Researcher: What surface of the target, a CopG family transcriptional regulator from the Terrabacteria group, does this 83-residue minibinder cover?

The target sequence: MTLSTISVPVPEPLYRRLERVATLTRRSIADTLASAITVVLPSASDLPEPLANELAGMTWLSDAKLRAATRPTFAPQQQKRLSELNDAADERPLTESEQSERARLLAEYERSVLRRAQAFAVLTQRGHRTPKYVELAPVR

The starting binder: MALFERARELFRSSGDDVLVELIHAIVYAARDSGDPEALRYARRVLDRVRRDPELRERIREEHGNNFWYVLRRLERELRRLSR

Predicted starting complex, target first:
């Protein structure tokens, strides 16, 4: 494993945000910057850039904010509506309005799933217990 | 790739109590990266999910049809990337 050093100019507003996050998480600015740089690296991915940035930024959220992020945010009504639109798309062309609605619901569904997964992963990496299916089941 | 590595490690360490959200994260991150090892791992995870009736029922209860609709689309993309 070889460590490489680079110098990167950072606009003052971004530097202030990096500095604040580093202070809040008790991490060096270098560690904070390395995490932020990972978000901007080119990839062959289709993952939307705003979502990728959000997920990378979660690595330095407080434990309390990460635990809040483990809660599902895609409501049952949204799930039902997205399922209806997906079923319709299999049978007929969607109208422009329906296609826009489906795209929005799909983006929100994917965001909810990936945010929860990232929150669990970061909390576990920090040594906290990961919620399991037993926490989603009735208490003994 | 950072999401993929973290999701893979958590998925491996979950044992029988695997979190449904990790399945999606692994597949998305593998597609995002295009890395052959990540793509092979994502396919193995999907194969395990399809063979596990209890996990499939949990997915249906928590996510309904939307989980599988999204995964079928992603699985087709994974096959294309593996060729």
């Amino acid at each position: 494993m070889t460590l490489s050093t680079i110098s990167v100019p950072v606009p003052e507003p971004l530097y202030r945000r990096l500095e604040r996050v580093a202070t809040l998480t008790r991490r060096s600015i270098a560690d904070t910057l390395a995490s932020a740089i990972t978000v901007v690296l080119p990839s062959a991915s289709d993952l939307p850039e705003p979502l990728a940035n959000e997920l990378a930024g979660m690595t330095w959220l407080s434990d309390a904010k990460l635990r809040a992020a483990t809660r599902p945010t895609f409501a049952p009504q949204q799930q039902k509506r997205l399922s209806e639109l997906n079923d319709a798309a299999d049978e007929r062309p969607l109208t422009e309005s329906e296609q826009s609605e489906r795209a929005r619901l799909l983006a929100e569904y994917e965001r909810s799933v990936l945010r929860r997964a990232q929150a669990f992963a970061v909390l576990t990496q920090r040594g906290h217990r990961t919620p399991k299916y037993v926490e989603l089941a009735p208490v003994r | 790739m950072a999401l993929f590595e973290r999701a893979r490690e958590l998925f491996r360490s979950s044992g029988d109590d695997v979190l449904v959200e990790l399945i999606h994260a692994i597949v998305y991150a593998a597609r995002d990266s295009g890395d052959p090892e990540a793509l092979r791992y994502a396919r193995r995870v999907l194969d395990r999910v399809r063979r596990d009736p209890e996990l499939r029922e949990r997915i249906r209860e928590e996510h309904g049809n939307n989980f599988w609709y999204v995964l079928r689309r992603l699985e087709r993309e994974l096959r294309r990337l593996s060729r």

Modeller: It covers a mostly helical surface. The target's Tyr109, Val113, Leu114 and Phe120 offer hydrophobic faces, with charged Glu110 and Arg116 among them. A neighbouring helix presents Gln79, Ser83 and Asn86, and loops around Asp46 and Tyr133 form the edges. Every structure and binding outcome here is computed, and none is measured in an assay.

Researcher: The first step is V20R, in the binder's helix 2, where valine has no steady target contact. Is it beneficial, detrimental or neutral?

Modeller: Detrimental, by prediction. The variant has no reliable pose, so I can only infer that arginine's length or charge is unwelcome here. The starting design remains the incumbent, the best so far, on which each step builds.

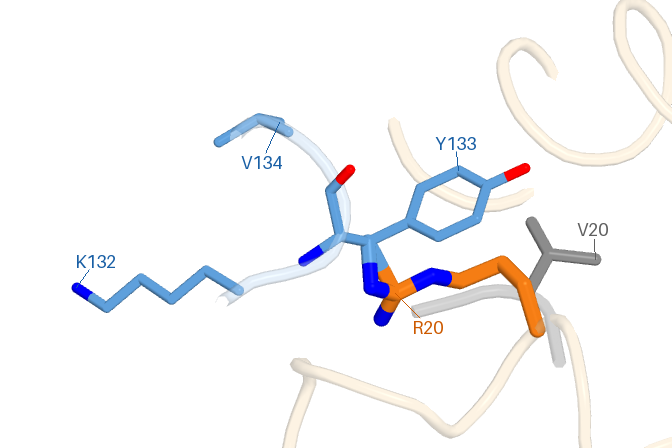
V20R near the target's Lys132, Tyr133 and Val134, with the old side chain gray, the new one orange and target residues blue. Throughout, dashed lines are the polar contacts of just the one model drawn; the text counts only contacts that most of the models share.

Researcher: In helix 5, the binder's Phe67 makes a backbone hydrogen bond with the target's Tyr109. Is F67I expected to keep, gain or lose binding?

Modeller: It is expected to lose binding, and its placement becomes uncertain. Isoleucine is still hydrophobic, but it branches next to the backbone, which may fit poorly here.

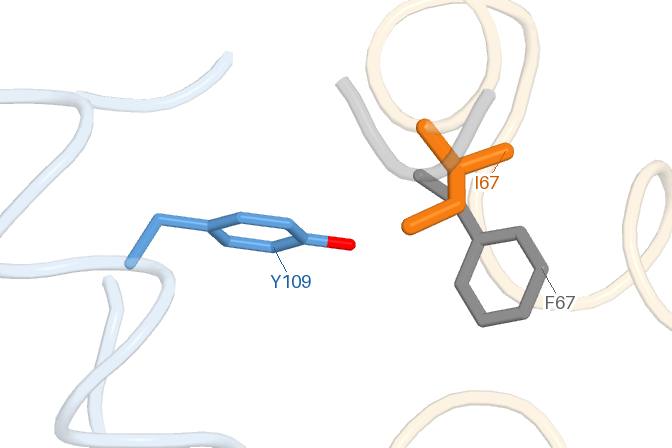
F67I beside the target's Tyr109.

Researcher: The binder's His63, in helix 4, also hydrogen-bonds to that tyrosine. Would you keep H63Q or drop it?

Modeller: Drop it; predicted binding suffers, and no dependable pose emerges. Glutamine can form hydrogen bonds too, so the shape of the histidine ring probably matters.

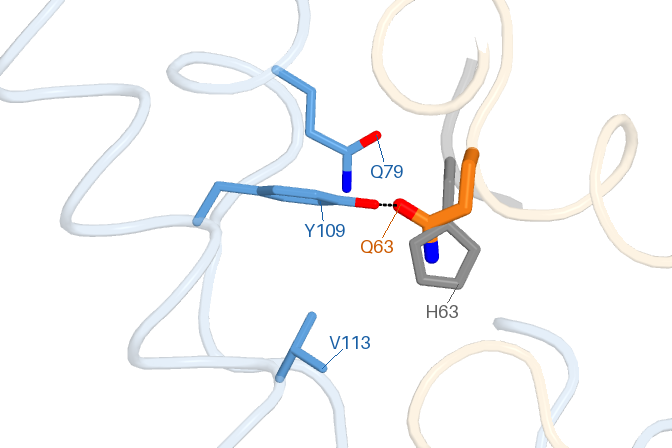
H63Q with the target's Gln79, Tyr109 and Val113.

Researcher: Val18, in a binder loop, has no regular contact with the target. Does V18L make the binder less effective?

Modeller: No, it is modelled as about equally effective. The pose shifts and leucine grazes the target's Tyr133, apparently too lightly to help. Valine stays.

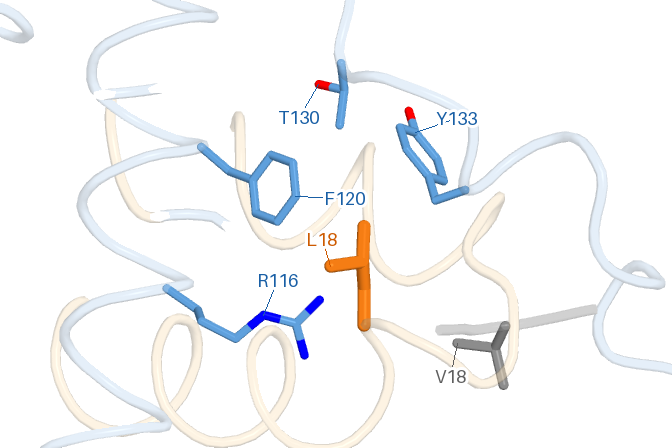
V18L near the target's Arg116, Phe120, Thr130 and Tyr133, with the old binder laid onto the new pose.

Researcher: Back at the binder's Val20, with no steady partner on the target, say whether V20I raises binding.

Modeller: It doesn't; predicted binding is flat, though the pose is too uncertain to read contacts from. A small hydrophobic extension seems easier to accept than arginine. The incumbent stands.

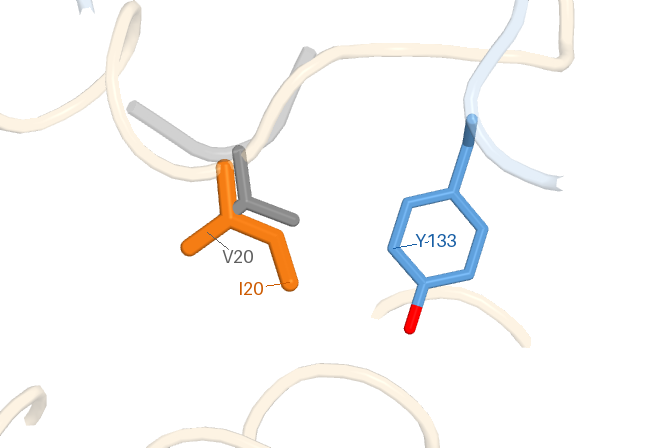
V20I near the target's Tyr133.

Researcher: What does F67M do to affinity? Again, the binder's phenylalanine has a backbone hydrogen bond with the target's Tyr109.

Modeller: It raises predicted affinity greatly, and this becomes the incumbent. Met67 keeps the backbone bond, and the binder's Arg6 gains a hydrogen bond to the target's Gln125. Those contacts hardly explain so large a gain. Perhaps a flexible, unbranched hydrophobic chain settles against the target more easily than a rigid ring or isoleucine does.

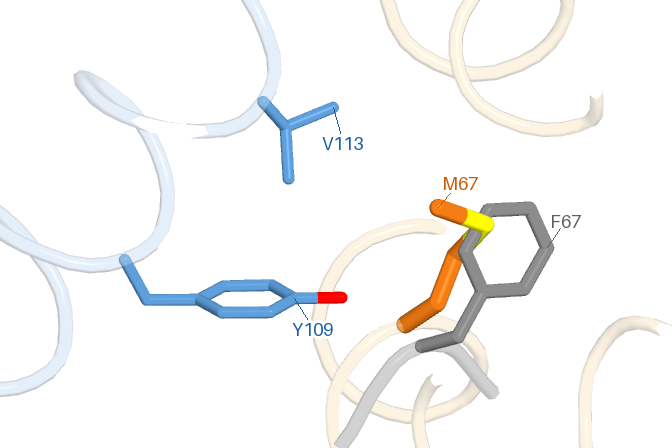
F67M with the target's Tyr109 and Val113.

Researcher: Ser13, in the binder's helix 1, makes no lasting target contact. Which label fits S13R: beneficial, detrimental or neutral?

Modeller: Beneficial in the predictions, so it is carried forward. Arginine only brushes the target's Thr124, and the bigger changes lie elsewhere. The binder's Met67 now rests on the target's Tyr109 and Val113, and its Tyr69 hydrogen-bonds to the target's Asp87, while its Asn65 lets go of Ser83 and Asp87. The benefit may come from this resettling.

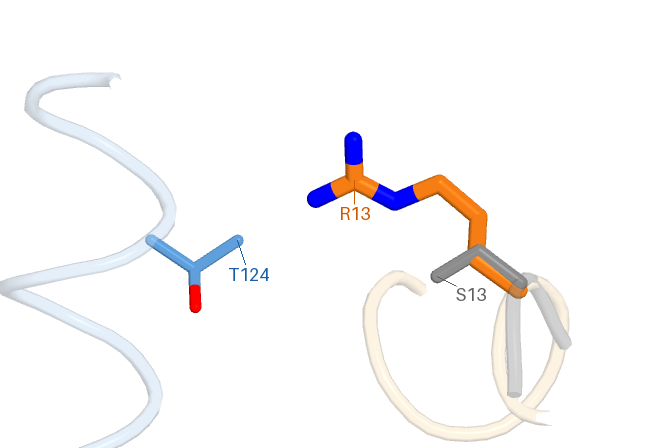
S13R beside the target's Thr124.

Researcher: The binder's Leu3, in helix 1, lies against the target's Gln118, and its Asp32, in helix 2, has no steady contact in the incumbent. Should L3F/D32Y keep, gain or lose binding?

Modeller: It is predicted to gain, and both substitutions join the incumbent. Phe3 nestles among the target's Leu47, Leu55, Leu114 and Gln118, with a backbone hydrogen bond to Asp46. Tyr32 covers the target loop from Ser45 to Pro48. The binder's Met1 and Phe4 also engage Asp46, and its Leu10 reaches the target's Ala121. The rings plausibly bury more hydrophobic surface, and losing an aspartate near Asp46 may ease repulsion, but neither substitution can take the credit alone.

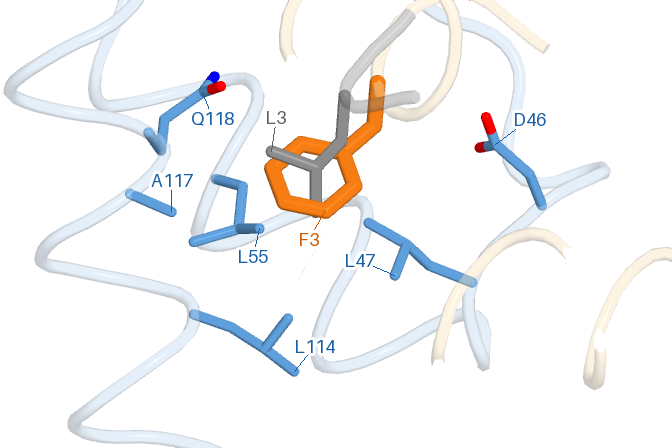
L3F among the target's Asp46, Leu47, Leu55, Leu114, Ala117 and Gln118.

Researcher: The binder's Val20 still lacks a steady contact. Its Asn66, in helix 5, hydrogen-bonds to the target's Asn86 and the backbone of Gln79 and Ser83, and touches Leu82, Ser83 and Tyr109. Would you keep V20P/N66L?

Modeller: Either way; computed binding hardly shifts, so the incumbent stays. Pro20 finds no steady partner, while Leu66 sits against the target's Phe74, Gln79, Leu82 and Tyr109. The binder's Asp17 gains a salt bridge with the target's Lys132, and Met67 comes off Tyr109. Hydrophobic packing may make up for the lost hydrogen bonds.

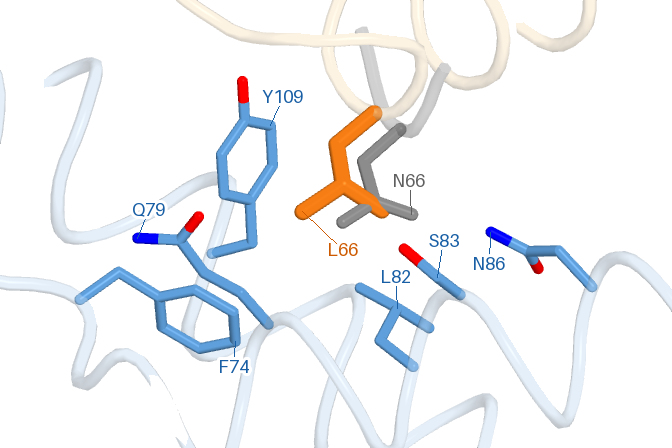
N66L with the target's Phe74, Gln79, Leu82, Ser83, Asn86 and Tyr109.

Researcher: Does V20P alone, replacing that same unengaged valine, leave the binder less effective?

Modeller: No, about equally effective by prediction, and it is not adopted. Proline just skims the target's Tyr133. The binder's Leu19 meets that tyrosine and its Glu62 forms a salt bridge with the target's Arg116, while Arg6 loses its bond to Gln125 and Met67 its packing on Tyr109. Proline is probably tolerated because it falls at the start of a helix. This also suggests that N66L is roughly neutral.

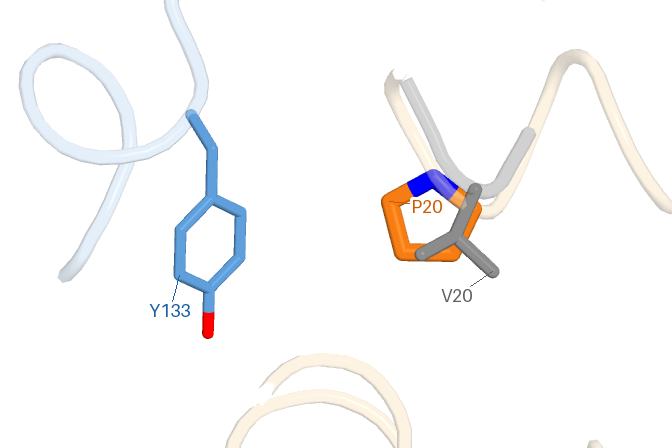
V20P near the target's Tyr133.

Researcher: The binder's Arg58, in helix 4, leans on the target's Tyr133, and its Met67 on Tyr109 and Val113. Say whether R58M/M67W raises binding.

Modeller: It doesn't; it lowers predicted binding sharply and leaves no trustworthy pose. Tryptophan may be too bulky where methionine already outperforms phenylalanine, but losing the arginine could contribute too. Both are discarded.

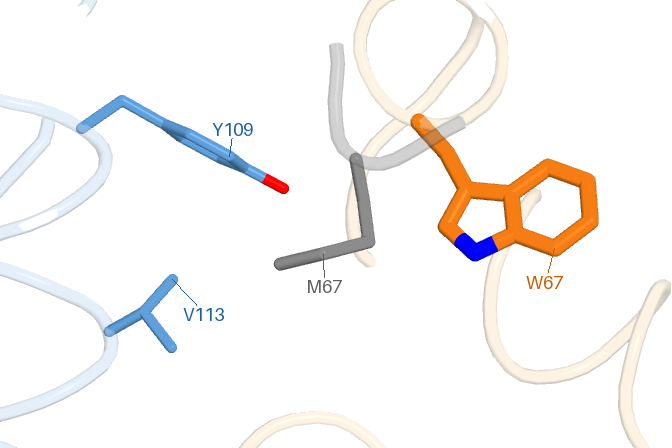
M67W beside the target's Tyr109 and Val113.

Researcher: Val70, in the binder's helix 5, sits against the target's Tyr109 and Glu110. What does V70D do to affinity?

Modeller: It lowers the computed affinity, so valine stays. Asp70 touches the target's Leu106 and Glu110 but no longer Tyr109. Farther off, the binder's Met1 loses Asp46, and its Arg6 loses Ala121 and Gln125. The likely cause is a negative charge placed beside Glu110, where a hydrophobic side chain had covered the tyrosine.

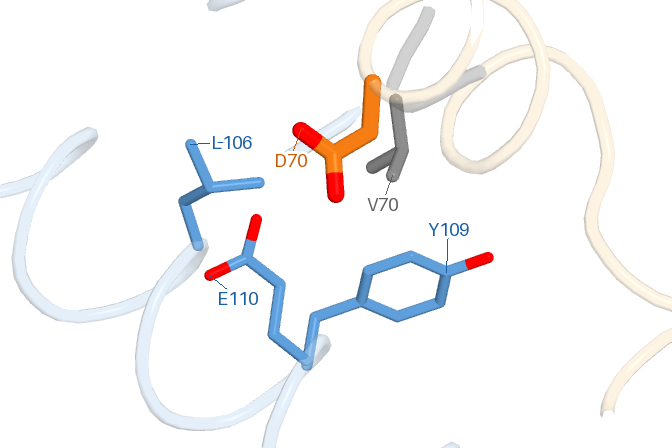
V70D with the target's Leu106, Tyr109 and Glu110.

Researcher: Gly64, in the loop before the binder's helix 5, has no consistent target contact. Is G64N beneficial, detrimental or neutral?

Modeller: Neutral, as modelled. Asn64 makes a backbone hydrogen bond with the target's Ser83, but such a bond may merely replace one with water. Glycine stays.

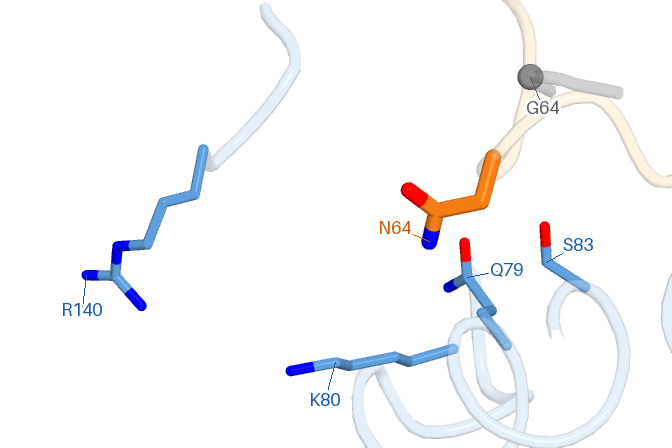
G64N near the target's Gln79, Lys80, Ser83 and Arg140.

Researcher: The binder's Tyr32 covers the target's Ser45 to Pro48, and its His63 hydrogen-bonds to Tyr109. Is Y32F/H63W likely to keep, gain or lose binding?

Modeller: It is predicted to lose a great deal, with no credible pose, and is dropped. I suspect H63W, since glutamine also fares badly there and Y32F removes only a hydroxyl, but this step cannot separate them.

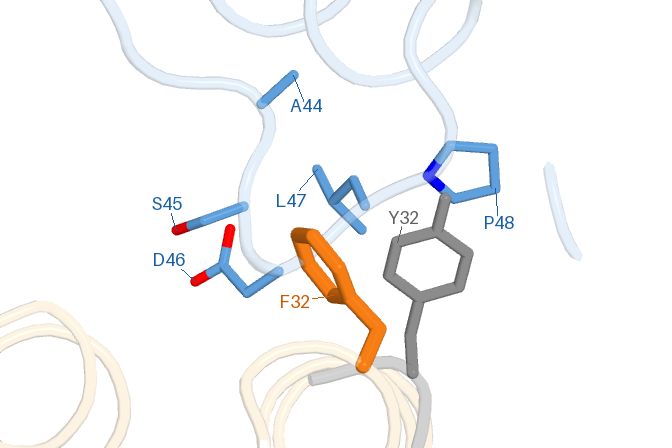
Y32F beside the target's Ala44 to Pro48, with the variant laid onto the earlier design's pose.

Researcher: Would you keep or drop Y32M, which replaces the binder's tyrosine over that same Ser45 to Pro48 loop?

Modeller: Either way; predicted binding barely moves, and the incumbent retains tyrosine. Methionine touches only the target's Asp46 and Pro48, and that seems sufficient. An aromatic ring is apparently optional here.

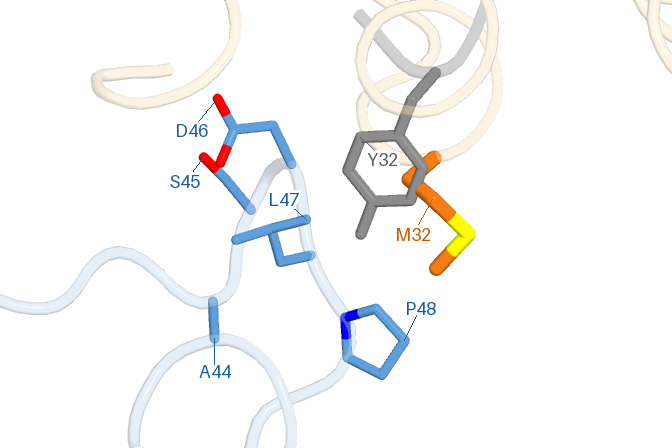
Y32M beside the target's Ala44 to Pro48.

Researcher: The binder's Met67 rests on the target's Tyr109 and Val113. Does M67E render the binder less effective?

Modeller: Yes, less effective in the predictions, so methionine stays. Glutamate hydrogen-bonds to Tyr109 but gives up the packing on both residues, and the binder's Met1 loses Asp46. Glutamate is also flexible and of similar length, so this site probably needs hydrophobic character as well as the shape.

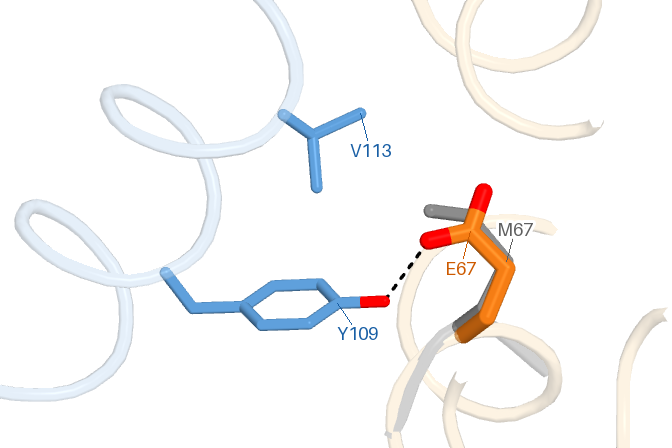
M67E with the target's Tyr109 and Val113.

Researcher: Tyr69, in the binder's helix 5, contacts the target's Asn86 and Leu106 and hydrogen-bonds to Arg102. Say whether Y69S raises binding.

Modeller: It doesn't; modelled binding is flat, and the incumbent is unchanged. Serine scarcely reaches Asn86, while the binder's Asp17 gains a salt bridge with the target's Lys132. Either that compensates, or the tyrosine contributes less than its contacts suggest.

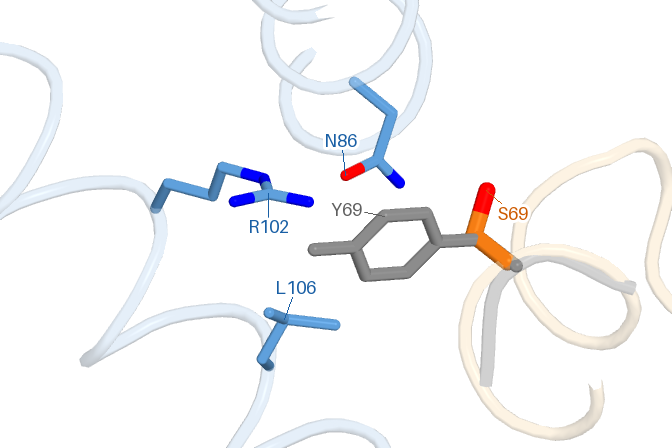
Y69S with the target's Asn86, Arg102 and Leu106.

Researcher: Met1, at the binder's N-terminus, lies against the target's Asp46. What does M1L do to affinity?

Modeller: It lowers predicted affinity steeply, so it is rejected. Leucine keeps only a faint touch on Asp46. Methionine's longer reach may matter, but so small a change in contact doesn't explain the size of the loss.

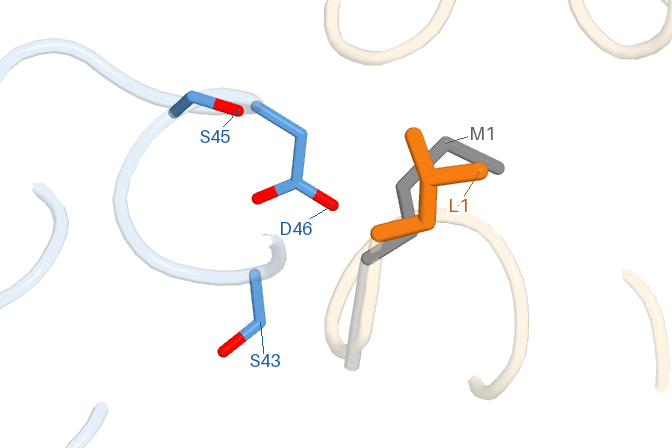
M1L near the target's Ser43, Ser45 and Asp46.

Researcher: Leu19, in a binder loop, touches the target's Phe120. Is L19F beneficial, detrimental or neutral?

Modeller: Neutral, by prediction, and leucine stays. Phe19 contacts both Phe120 and Thr130 of the target, but the binder's Leu10 loses Thr130 and its Arg6 loses the bond to Gln125. The larger ring seems to trade one contact for another.

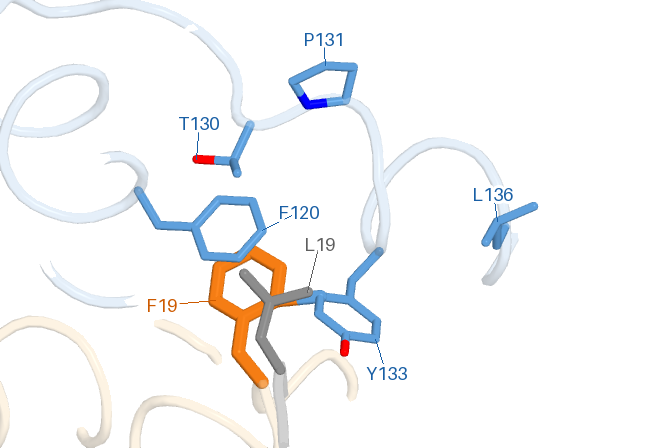
L19F among the target's Phe120, Thr130, Pro131, Tyr133 and Leu136.

Researcher: Which design comes out best overall?

Modeller: The one carrying L3F/S13R/D32Y/F67M. It is predicted to bind far better than the starting design, and its interface is modelled with confidence.

Its sequence: MAFFERARELFRRSGDDVLVELIHAIVYAARYSGDPEALRYARRVLDRVRRDPELRERIREEHGNNMWYVLRRLERELRRLSR

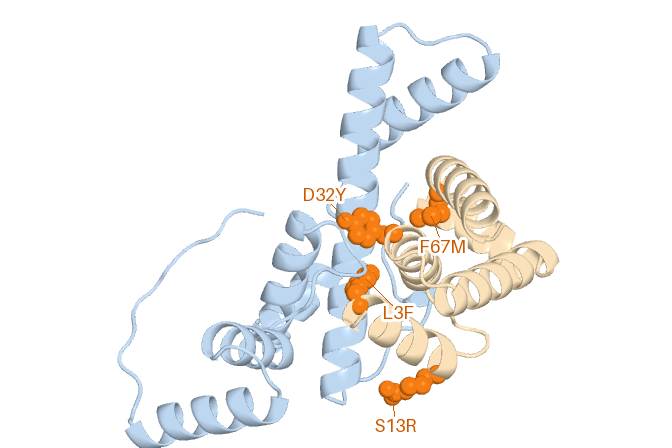
The whole final complex, with the target pale blue, the binder pale orange and the side chains that differ from the start as orange spheres.

Researcher: What does this target want from a binder?

Modeller: The predictions favor careful packing around the target's Tyr109 and Val113. That means a flexible, unbranched hydrophobic residue at binder position 67, histidine at 63 for its hydrogen bond, and a nonpolar residue such as valine at 70. The binder's Glu21 and Arg73 form salt bridges with the target's Arg116 and Glu110, and its Leu10 covers Phe120, though no step tests those positions.

Around the target's Asp46 loop and the leucines beside it, they favor Phe3 together with tyrosine or methionine at 32, and methionine at position 1. Arg13 is also favored, perhaps indirectly. Binder positions 18, 19, 64, 66 and 69 accept the alternatives tried without predicted gain, so an extra contact is no guarantee of improvement.

They disfavor acidic residues at 67 and 70, isoleucine at 67, glutamine at 63, arginine at 20 and leucine at 1. Tryptophan at 63 or 67 also looks risky, although each appears only alongside another substitution.